# A minibinder for a polymerase nucleotidyl transferase domain

The binder covers a mostly helical surface of a polymerase nucleotidyl transferase domain-containing protein from unclassified Elusimicrobiota. Exposed hydrophobic residues lie beside a pair of glycines, bordered by acidic side chains and a strand. All structures and binding effects described here are computed, and however plausible, none has been measured.

Target sequence: MIDQEIVNRTIPILKSYGVARASIFGSFVRGEQTPKSDIDLLIQPPLGMTLFGLGGLCSDLEDALHRPVDLVQYDFIKPSLRKTIMNEKIDIL

Starting binder, 91 residues: MSELEEIIKFVEKLMKELKKIGKNDDKEAYEILEELIEMLEESGFDEEILKEAKEFLKEVKNNGVKLRYVEAYFKQLEKFFEQKKYELNFQ

Modelled complex:
Amino acid sequence: MIDQEIVNRTIPILKSYGVARASIFGSFVRGEQTPKSDIDLLIQPPLGMTLFGLGGLCSDLEDALHRPVDLVQYDFIKPSLRKTIMNEKIDIL
Amino acid sequence: MSELEEIIKFVEKLMKELKKIGKNDDKEAYEILEELIEMLEESGFDEEILKEAKEFLKEVKNNGVKLRYVEAYFKQLEKFFEQKKYELNFQ
């Protein structure tokens, strides 16, 4: 069960950066999160997004969610983790 | 391979230097970004990343980009090079 507050804060920021596809995965999806857990987020960056754009997005998400955010691009999921992540993820955008 | 490993170690070193800014260290973020650019030019690795870094340097110098955004950029840069190392090792 995912915290709707996290989803509600995340979506507007993703949209402001032009991101149209995103999912949450990891401890927050599995219900294993602690107060200090990172939020693991899959995104599809829009065409032409730079590394400083990704950095800005990550920083803005961390500010809004008051915790570290780990941004992973769908195309960059490590092969050894792909099945697990794709099976557990919850699409939010 | 050893070139990508050296690049990653250099990026990690620069990330540590970024964390010292404002703690009695008079070094500024643009200086650390200049060190990155020098390394990228010497290595010849990935002209697109070098171009992005140069544009970001201009933004930092001209507009005073918040330190946390510079730190976030280096975090994404480290991930980029780690992905490149993984791809080469997988081949």

The binder engages this surface through its third and fourth helices. Each variant carries substitutions in the binder and is compared with the current lead, initially the starting design.

## Along the binder's fourth helix

For binding to the target, Gln76Asp is predicted to be detrimental. Gln76, in helix 4, rests against target Leu51 and Leu54, whereas the variant cannot be placed with confidence. A short, charged side chain is probably hard to bury beside these leucines.

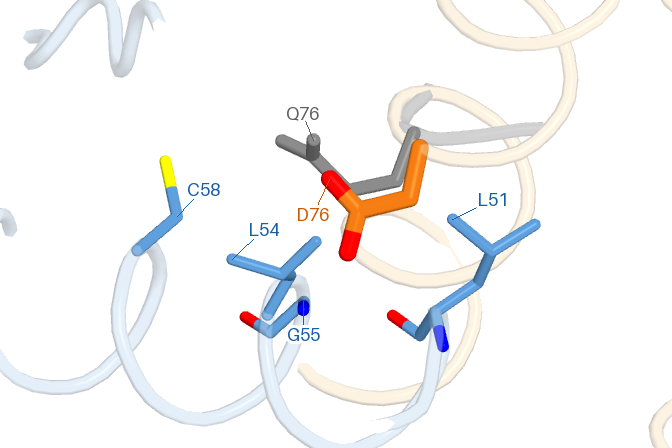
Gln76Asp, overlaid on the earlier design's pose, near target Leu51, Leu54, Gly55 and Cys58, with the old side chain gray, the new one orange and target residues blue. Only one of the repeated predictions is pictured each time, with dashes for its possible hydrogen bonds; a bond that most other predictions lack is treated as absent in the text.

There is reason to expect that Tyr86Trp makes binding stronger, and it becomes the current lead. Both rings, late in helix 4, lie against target Pro79, and binder Tyr69 gains contact with target Gly56. A more hydrophobic partner may suit the proline, although the contacts do not establish this.

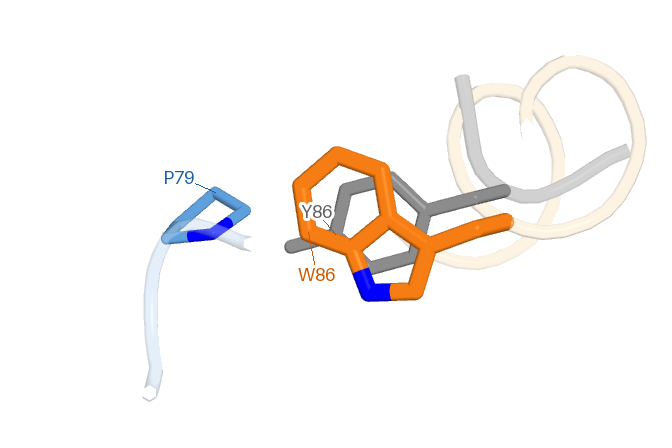
Tyr86Trp beside target Pro79.

Carrying Gln83His, the binder forms a predicted interaction far stronger than that of the current lead, and the substitution is kept. Gln83 only grazes target Phe76, whereas histidine settles against it, plausibly through favorable contact between rings. Binder Glu52 and Glu55 also reach target Phe52, while binder Arg68 loses its links to target Ser59 and Asp60.

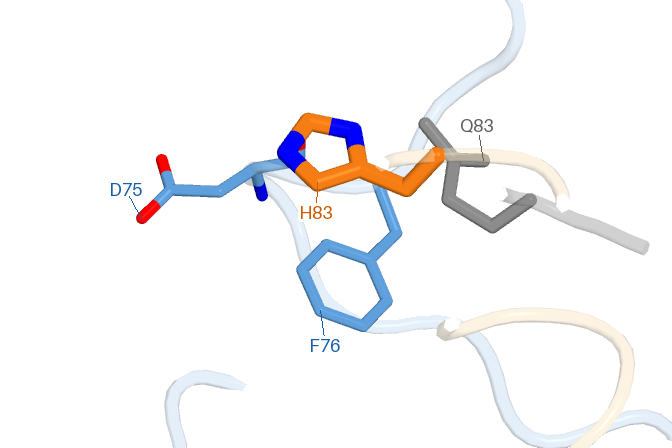
Gln83His beside target Asp75 and Phe76.

Modeling suggests that, upon Lys23Asp + Gln76Met, the binder loses much affinity. Loop position 23 makes no lasting target contact with either residue. Methionine keeps the contacts with target Leu51 and Leu54 and adds Cys58, but lacks the hydrogen bond that Gln76 now makes to the target Leu71 backbone. That loss is a likely cause, though neither substitution is tested alone.

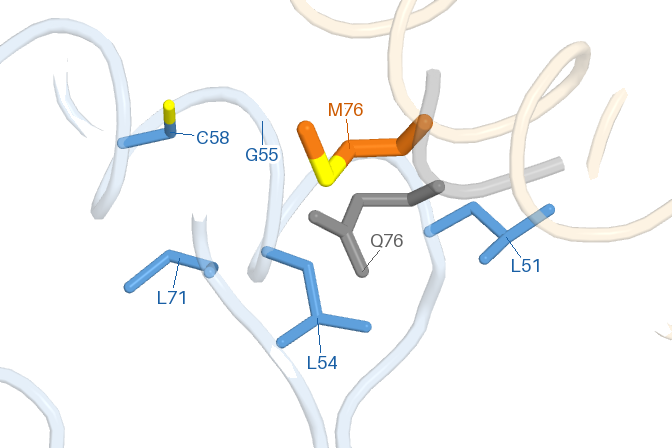
Gln76Met among target Leu51, Leu54, Cys58 and Leu71.

## Around target Phe52 and the glycine pair

When Tyr69Phe is examined, the computed result is a loss in binding relative to the current lead. Tyr69, in helix 4, covers target Phe52, Gly55 and Gly56 and hydrogen-bonds to the Phe52 backbone. Phenylalanine preserves the packing but not the bond, which points to a role for the hydroxyl.

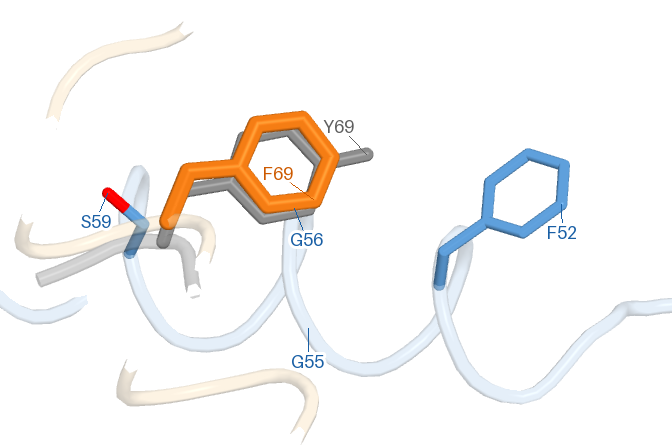
Tyr69Phe against target Phe52, Gly55 and Gly56.

For the Tyr69Leu variant, we would expect binding to be much weaker than the current lead's. Leucine gives up both the hydrogen bond and the contact with target Phe52, and only skims the glycines. Glycines leave the helix backbone exposed, and a flat ring probably covers it better than a branched chain does.

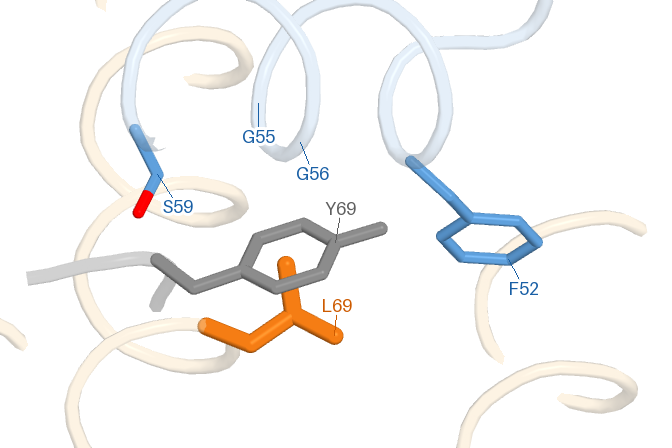
Tyr69Leu near target Phe52, Gly55 and Gly56.

Glu52Lys is predicted to be strongly detrimental to binding. Binder Glu52, in helix 3, lies against target Thr50 and Phe52 and hydrogen-bonds to the Leu51 backbone. With lysine, no reliable arrangement of the complex emerges. A carboxylate can accept a hydrogen bond from a backbone amide and lysine cannot, which may explain the difference.

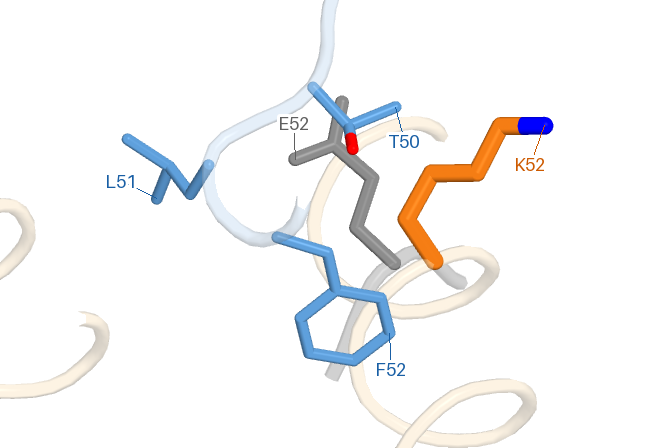
Glu52Lys near target Thr50, Leu51 and Phe52.

Tyr69Leu + Glu78Lys can be expected to make binding much weaker. Binder position 78, in helix 4, has no persistent target contact before or after. Leucine again loses the hold on target Phe52 and scarcely meets the glycines, and its effect alone is enough to account for the outcome.

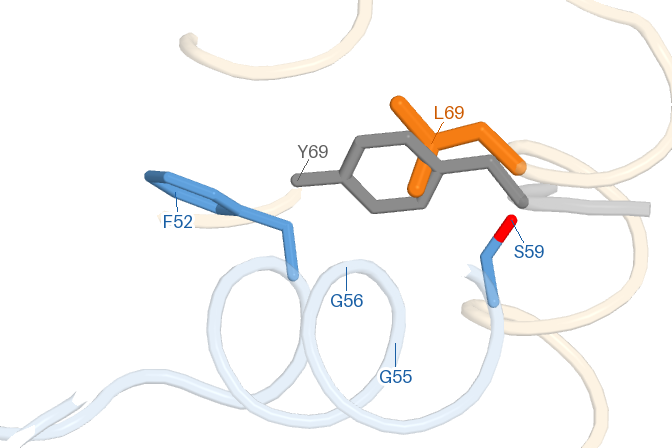
Tyr69Leu, from the variant with Glu78Lys, near target Phe52, Gly55 and Gly56.

## The hydrophobic patch at target Leu51 and Phe52

With Ile49Gln, the binder's modeled interaction is far weaker than that of the current lead. Ile49, in helix 3, presses against target Leu51. Glutamine instead contacts target Thr50 and hydrogen-bonds to the Leu51 backbone, while binder Glu52 loses its own bond to that backbone. The new polar contact apparently fails to repay the lost hydrophobic one and the disturbance to Glu52.

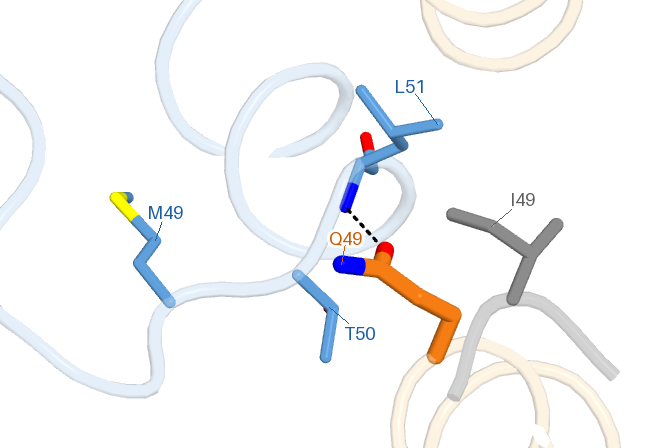
Ile49Gln near target Met49, Thr50 and Leu51, with the old binder overlaid on the new pose.

Modeling suggests that, upon Phe80Val, the binder loses considerable affinity. Both residues, in helix 4, touch target Leu51 and Phe76, but the smaller valine probably fills the space between them poorly. Contacts from binder Ile49 to target Leu51 and from binder Glu52 to target Phe52 also disappear.

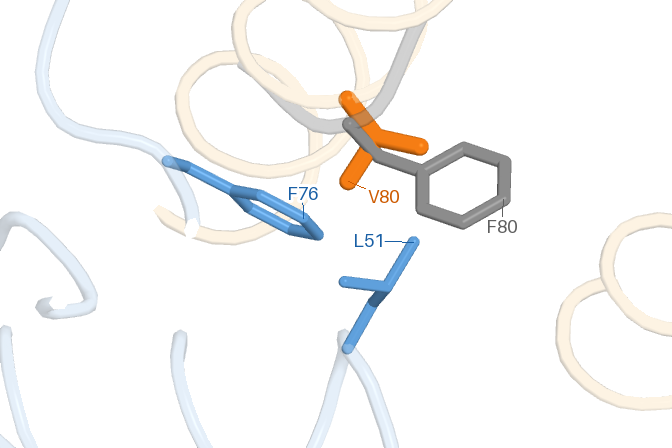
Phe80Val between target Leu51 and Phe76.

For Phe56Leu, the predicted result is a loss in binding relative to the current lead. Leucine at this helix 3 position still meets target Phe52, but binder Glu52 and Glu55 no longer do. An aromatic partner may hold the target's ring in a better arrangement.

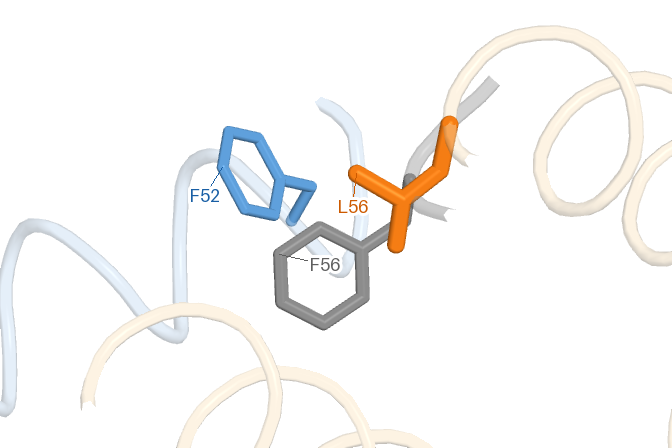
Phe56Leu against target Phe52.

## The acidic edge and neighboring helix face

For the Arg68Gln + Phe80Tyr variant, we would expect stronger binding, and both substitutions pass into the current lead. Early in helix 4, Arg68 forms a salt bridge with target Glu62. Glutamine replaces this with hydrogen bonds to target Ser59 and Glu62 and sits against Ser59. Tyr80 keeps the ring contacts with target Leu51 and Phe76. This comparison cannot divide the credit between the substitutions.

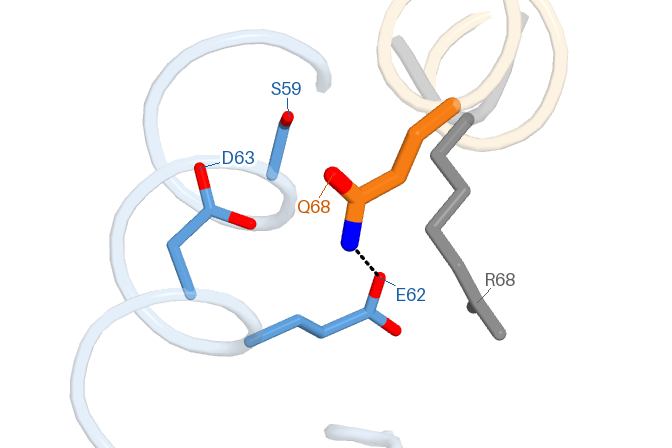
Arg68Gln near target Ser59, Glu62 and Asp63.

In this new background, Tyr69Leu is predicted to be strongly detrimental to binding. Leucine reaches target Phe52 and Gly55 but loses Gly56 and the backbone hydrogen bond, and binder Gln68 loses its bond to target Ser59. Partial packing appears to be no replacement for tyrosine.

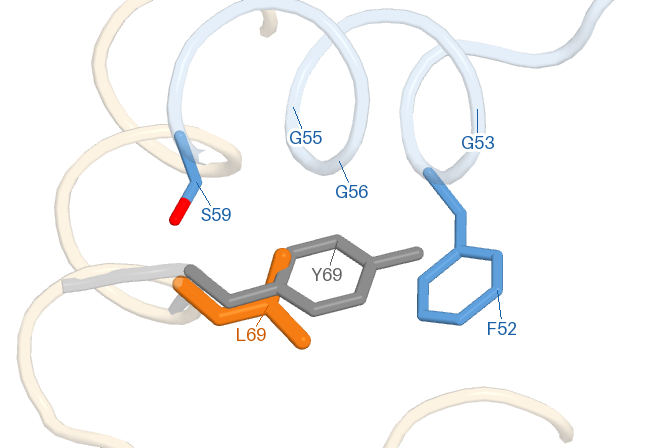
Tyr69Leu near target Phe52, Gly55, Gly56 and Ser59.

There is reason to expect that Tyr69Leu + Leu77Val makes binding much weaker. Binder position 77, in helix 4, only brushes target Leu51 with either side chain. Leu69 makes marginal contacts and no hydrogen bond to target Phe52. The outcome resembles that of Tyr69Leu alone, with no sign of rescue by valine.

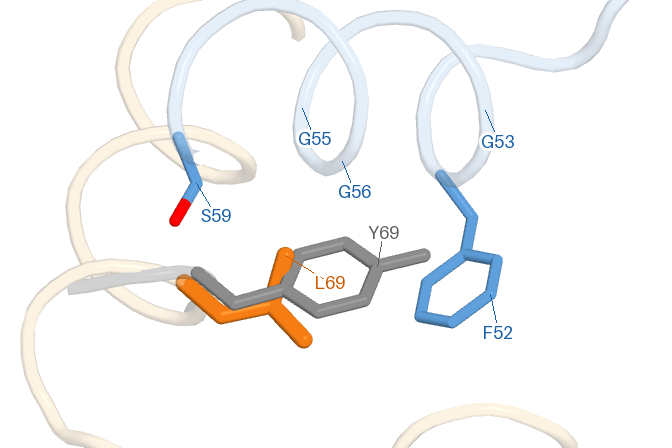
Tyr69Leu, from the variant with Leu77Val, near target Phe52, Gly55, Gly56 and Ser59.

## An outer loop and the interface margins

Carrying Asn24Ser, the binder forms a predicted interaction that roughly matches that of the current lead, which is retained. Neither residue at this loop position makes sustained contact with the target, consistent with the lack of effect.

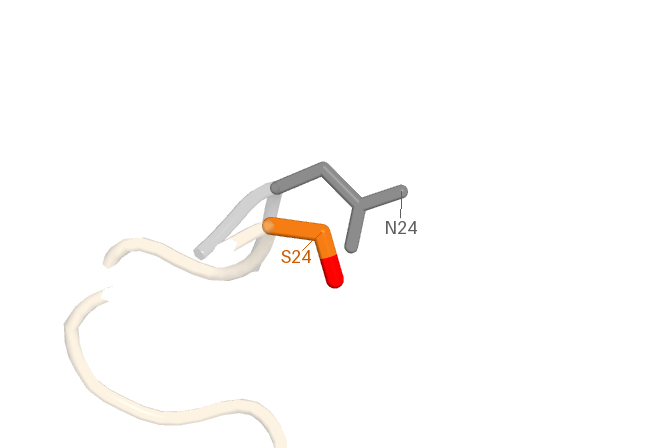
Asn24Ser, with no target residue near enough to be drawn.

Modeling suggests that, upon Trp86Ile, the binder retains about the same affinity, and the current lead keeps Trp86. Isoleucine also rests against target Pro79. Since tyrosine fares less well than tryptophan, hydrophobic character may matter more here than size or aromaticity.

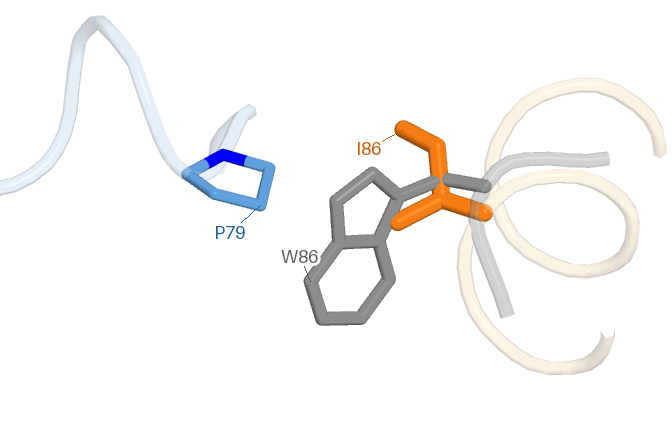
Trp86Ile beside target Pro79.

When Gln68Arg is examined, the computed result is a large loss in binding. Arginine forms a salt bridge with target Asp63 and bonds to the Ser59 backbone, but gives up the bond to Glu62. Binder Tyr69 also shifts, losing its hydrogen bond to target Phe52. Because Tyr80 remains, this reversal isolates the benefit of Gln68, which may lie partly in keeping Tyr69 seated.

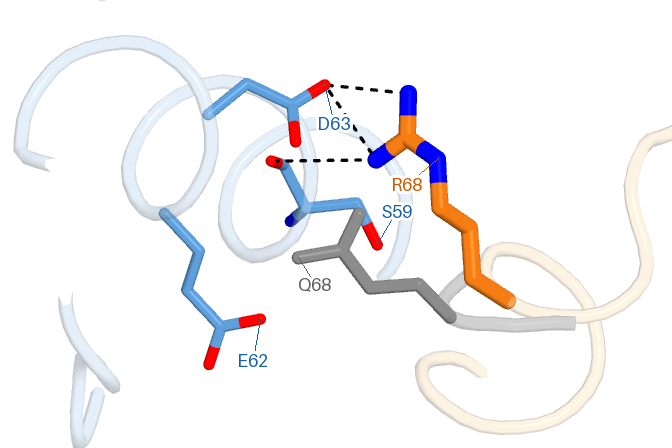
Gln68Arg near target Ser59, Glu62 and Asp63.

For the Glu52Val variant, we would expect binding to be far weaker than the current lead's. As with lysine, the binder's placement is uncertain. Valine cannot reproduce the glutamate's hydrogen bond to the target Leu51 backbone, suggesting that losing this bond matters even without charge reversal.

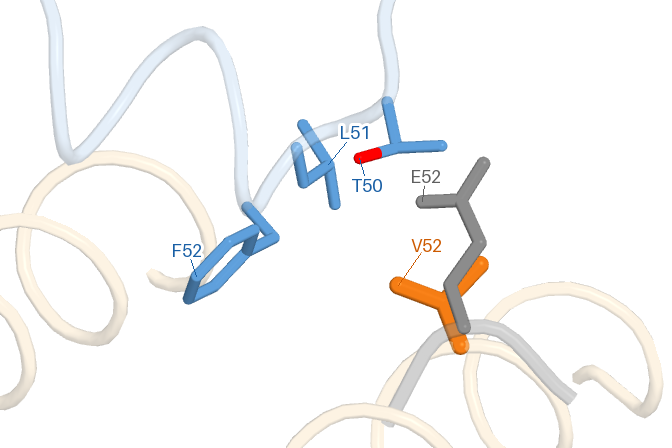
Glu52Val near target Thr50, Leu51 and Phe52.

## The interface as a whole

The best design carries Arg68Gln + Phe80Tyr + Gln83His + Tyr86Trp. Its interface is modeled with confidence, and its predicted binding is far stronger than that of the starting design.

Final binder sequence: MSELEEIIKFVEKLMKELKKIGKNDDKEAYEILEELIEMLEESGFDEEILKEAKEFLKEVKNNGVKLQYVEAYFKQLEKYFEHKKWELNFQ

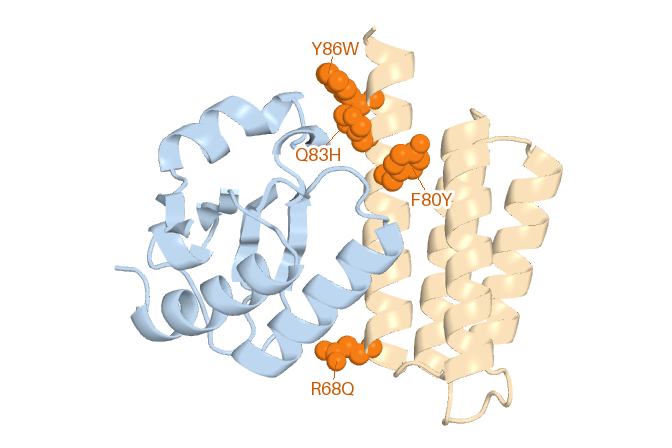
The final complex, with the target pale blue, the binder pale orange and side chains that differ from the start as orange spheres.

The predictions favor hydrophobic cover for the target's exposed nonpolar residues: binder Ile49 on target Leu51, binder Phe56 on target Phe52, and a large ring at binder position 80 between target Leu51 and Phe76. Tyrosine there has no demonstrated advantage over phenylalanine. Binder His83 suits target Phe76, and either tryptophan or isoleucine at binder position 86 suits target Pro79.

They also favor well-placed polar groups. Binder Glu52, Tyr69 and Gln76 bond to the target backbone at Leu51, Phe52 and Leu71, respectively, with Tyr69 also covering the glycine pair. At the acidic edge, neutral binder Gln68 is preferred to arginine despite the latter's salt bridge. The changes to avoid, on these predictions, are those that remove the backbone hydrogen bonds, shrink the rings at binder positions 56, 69 or 80, or place glutamine at 49 or aspartate at 76.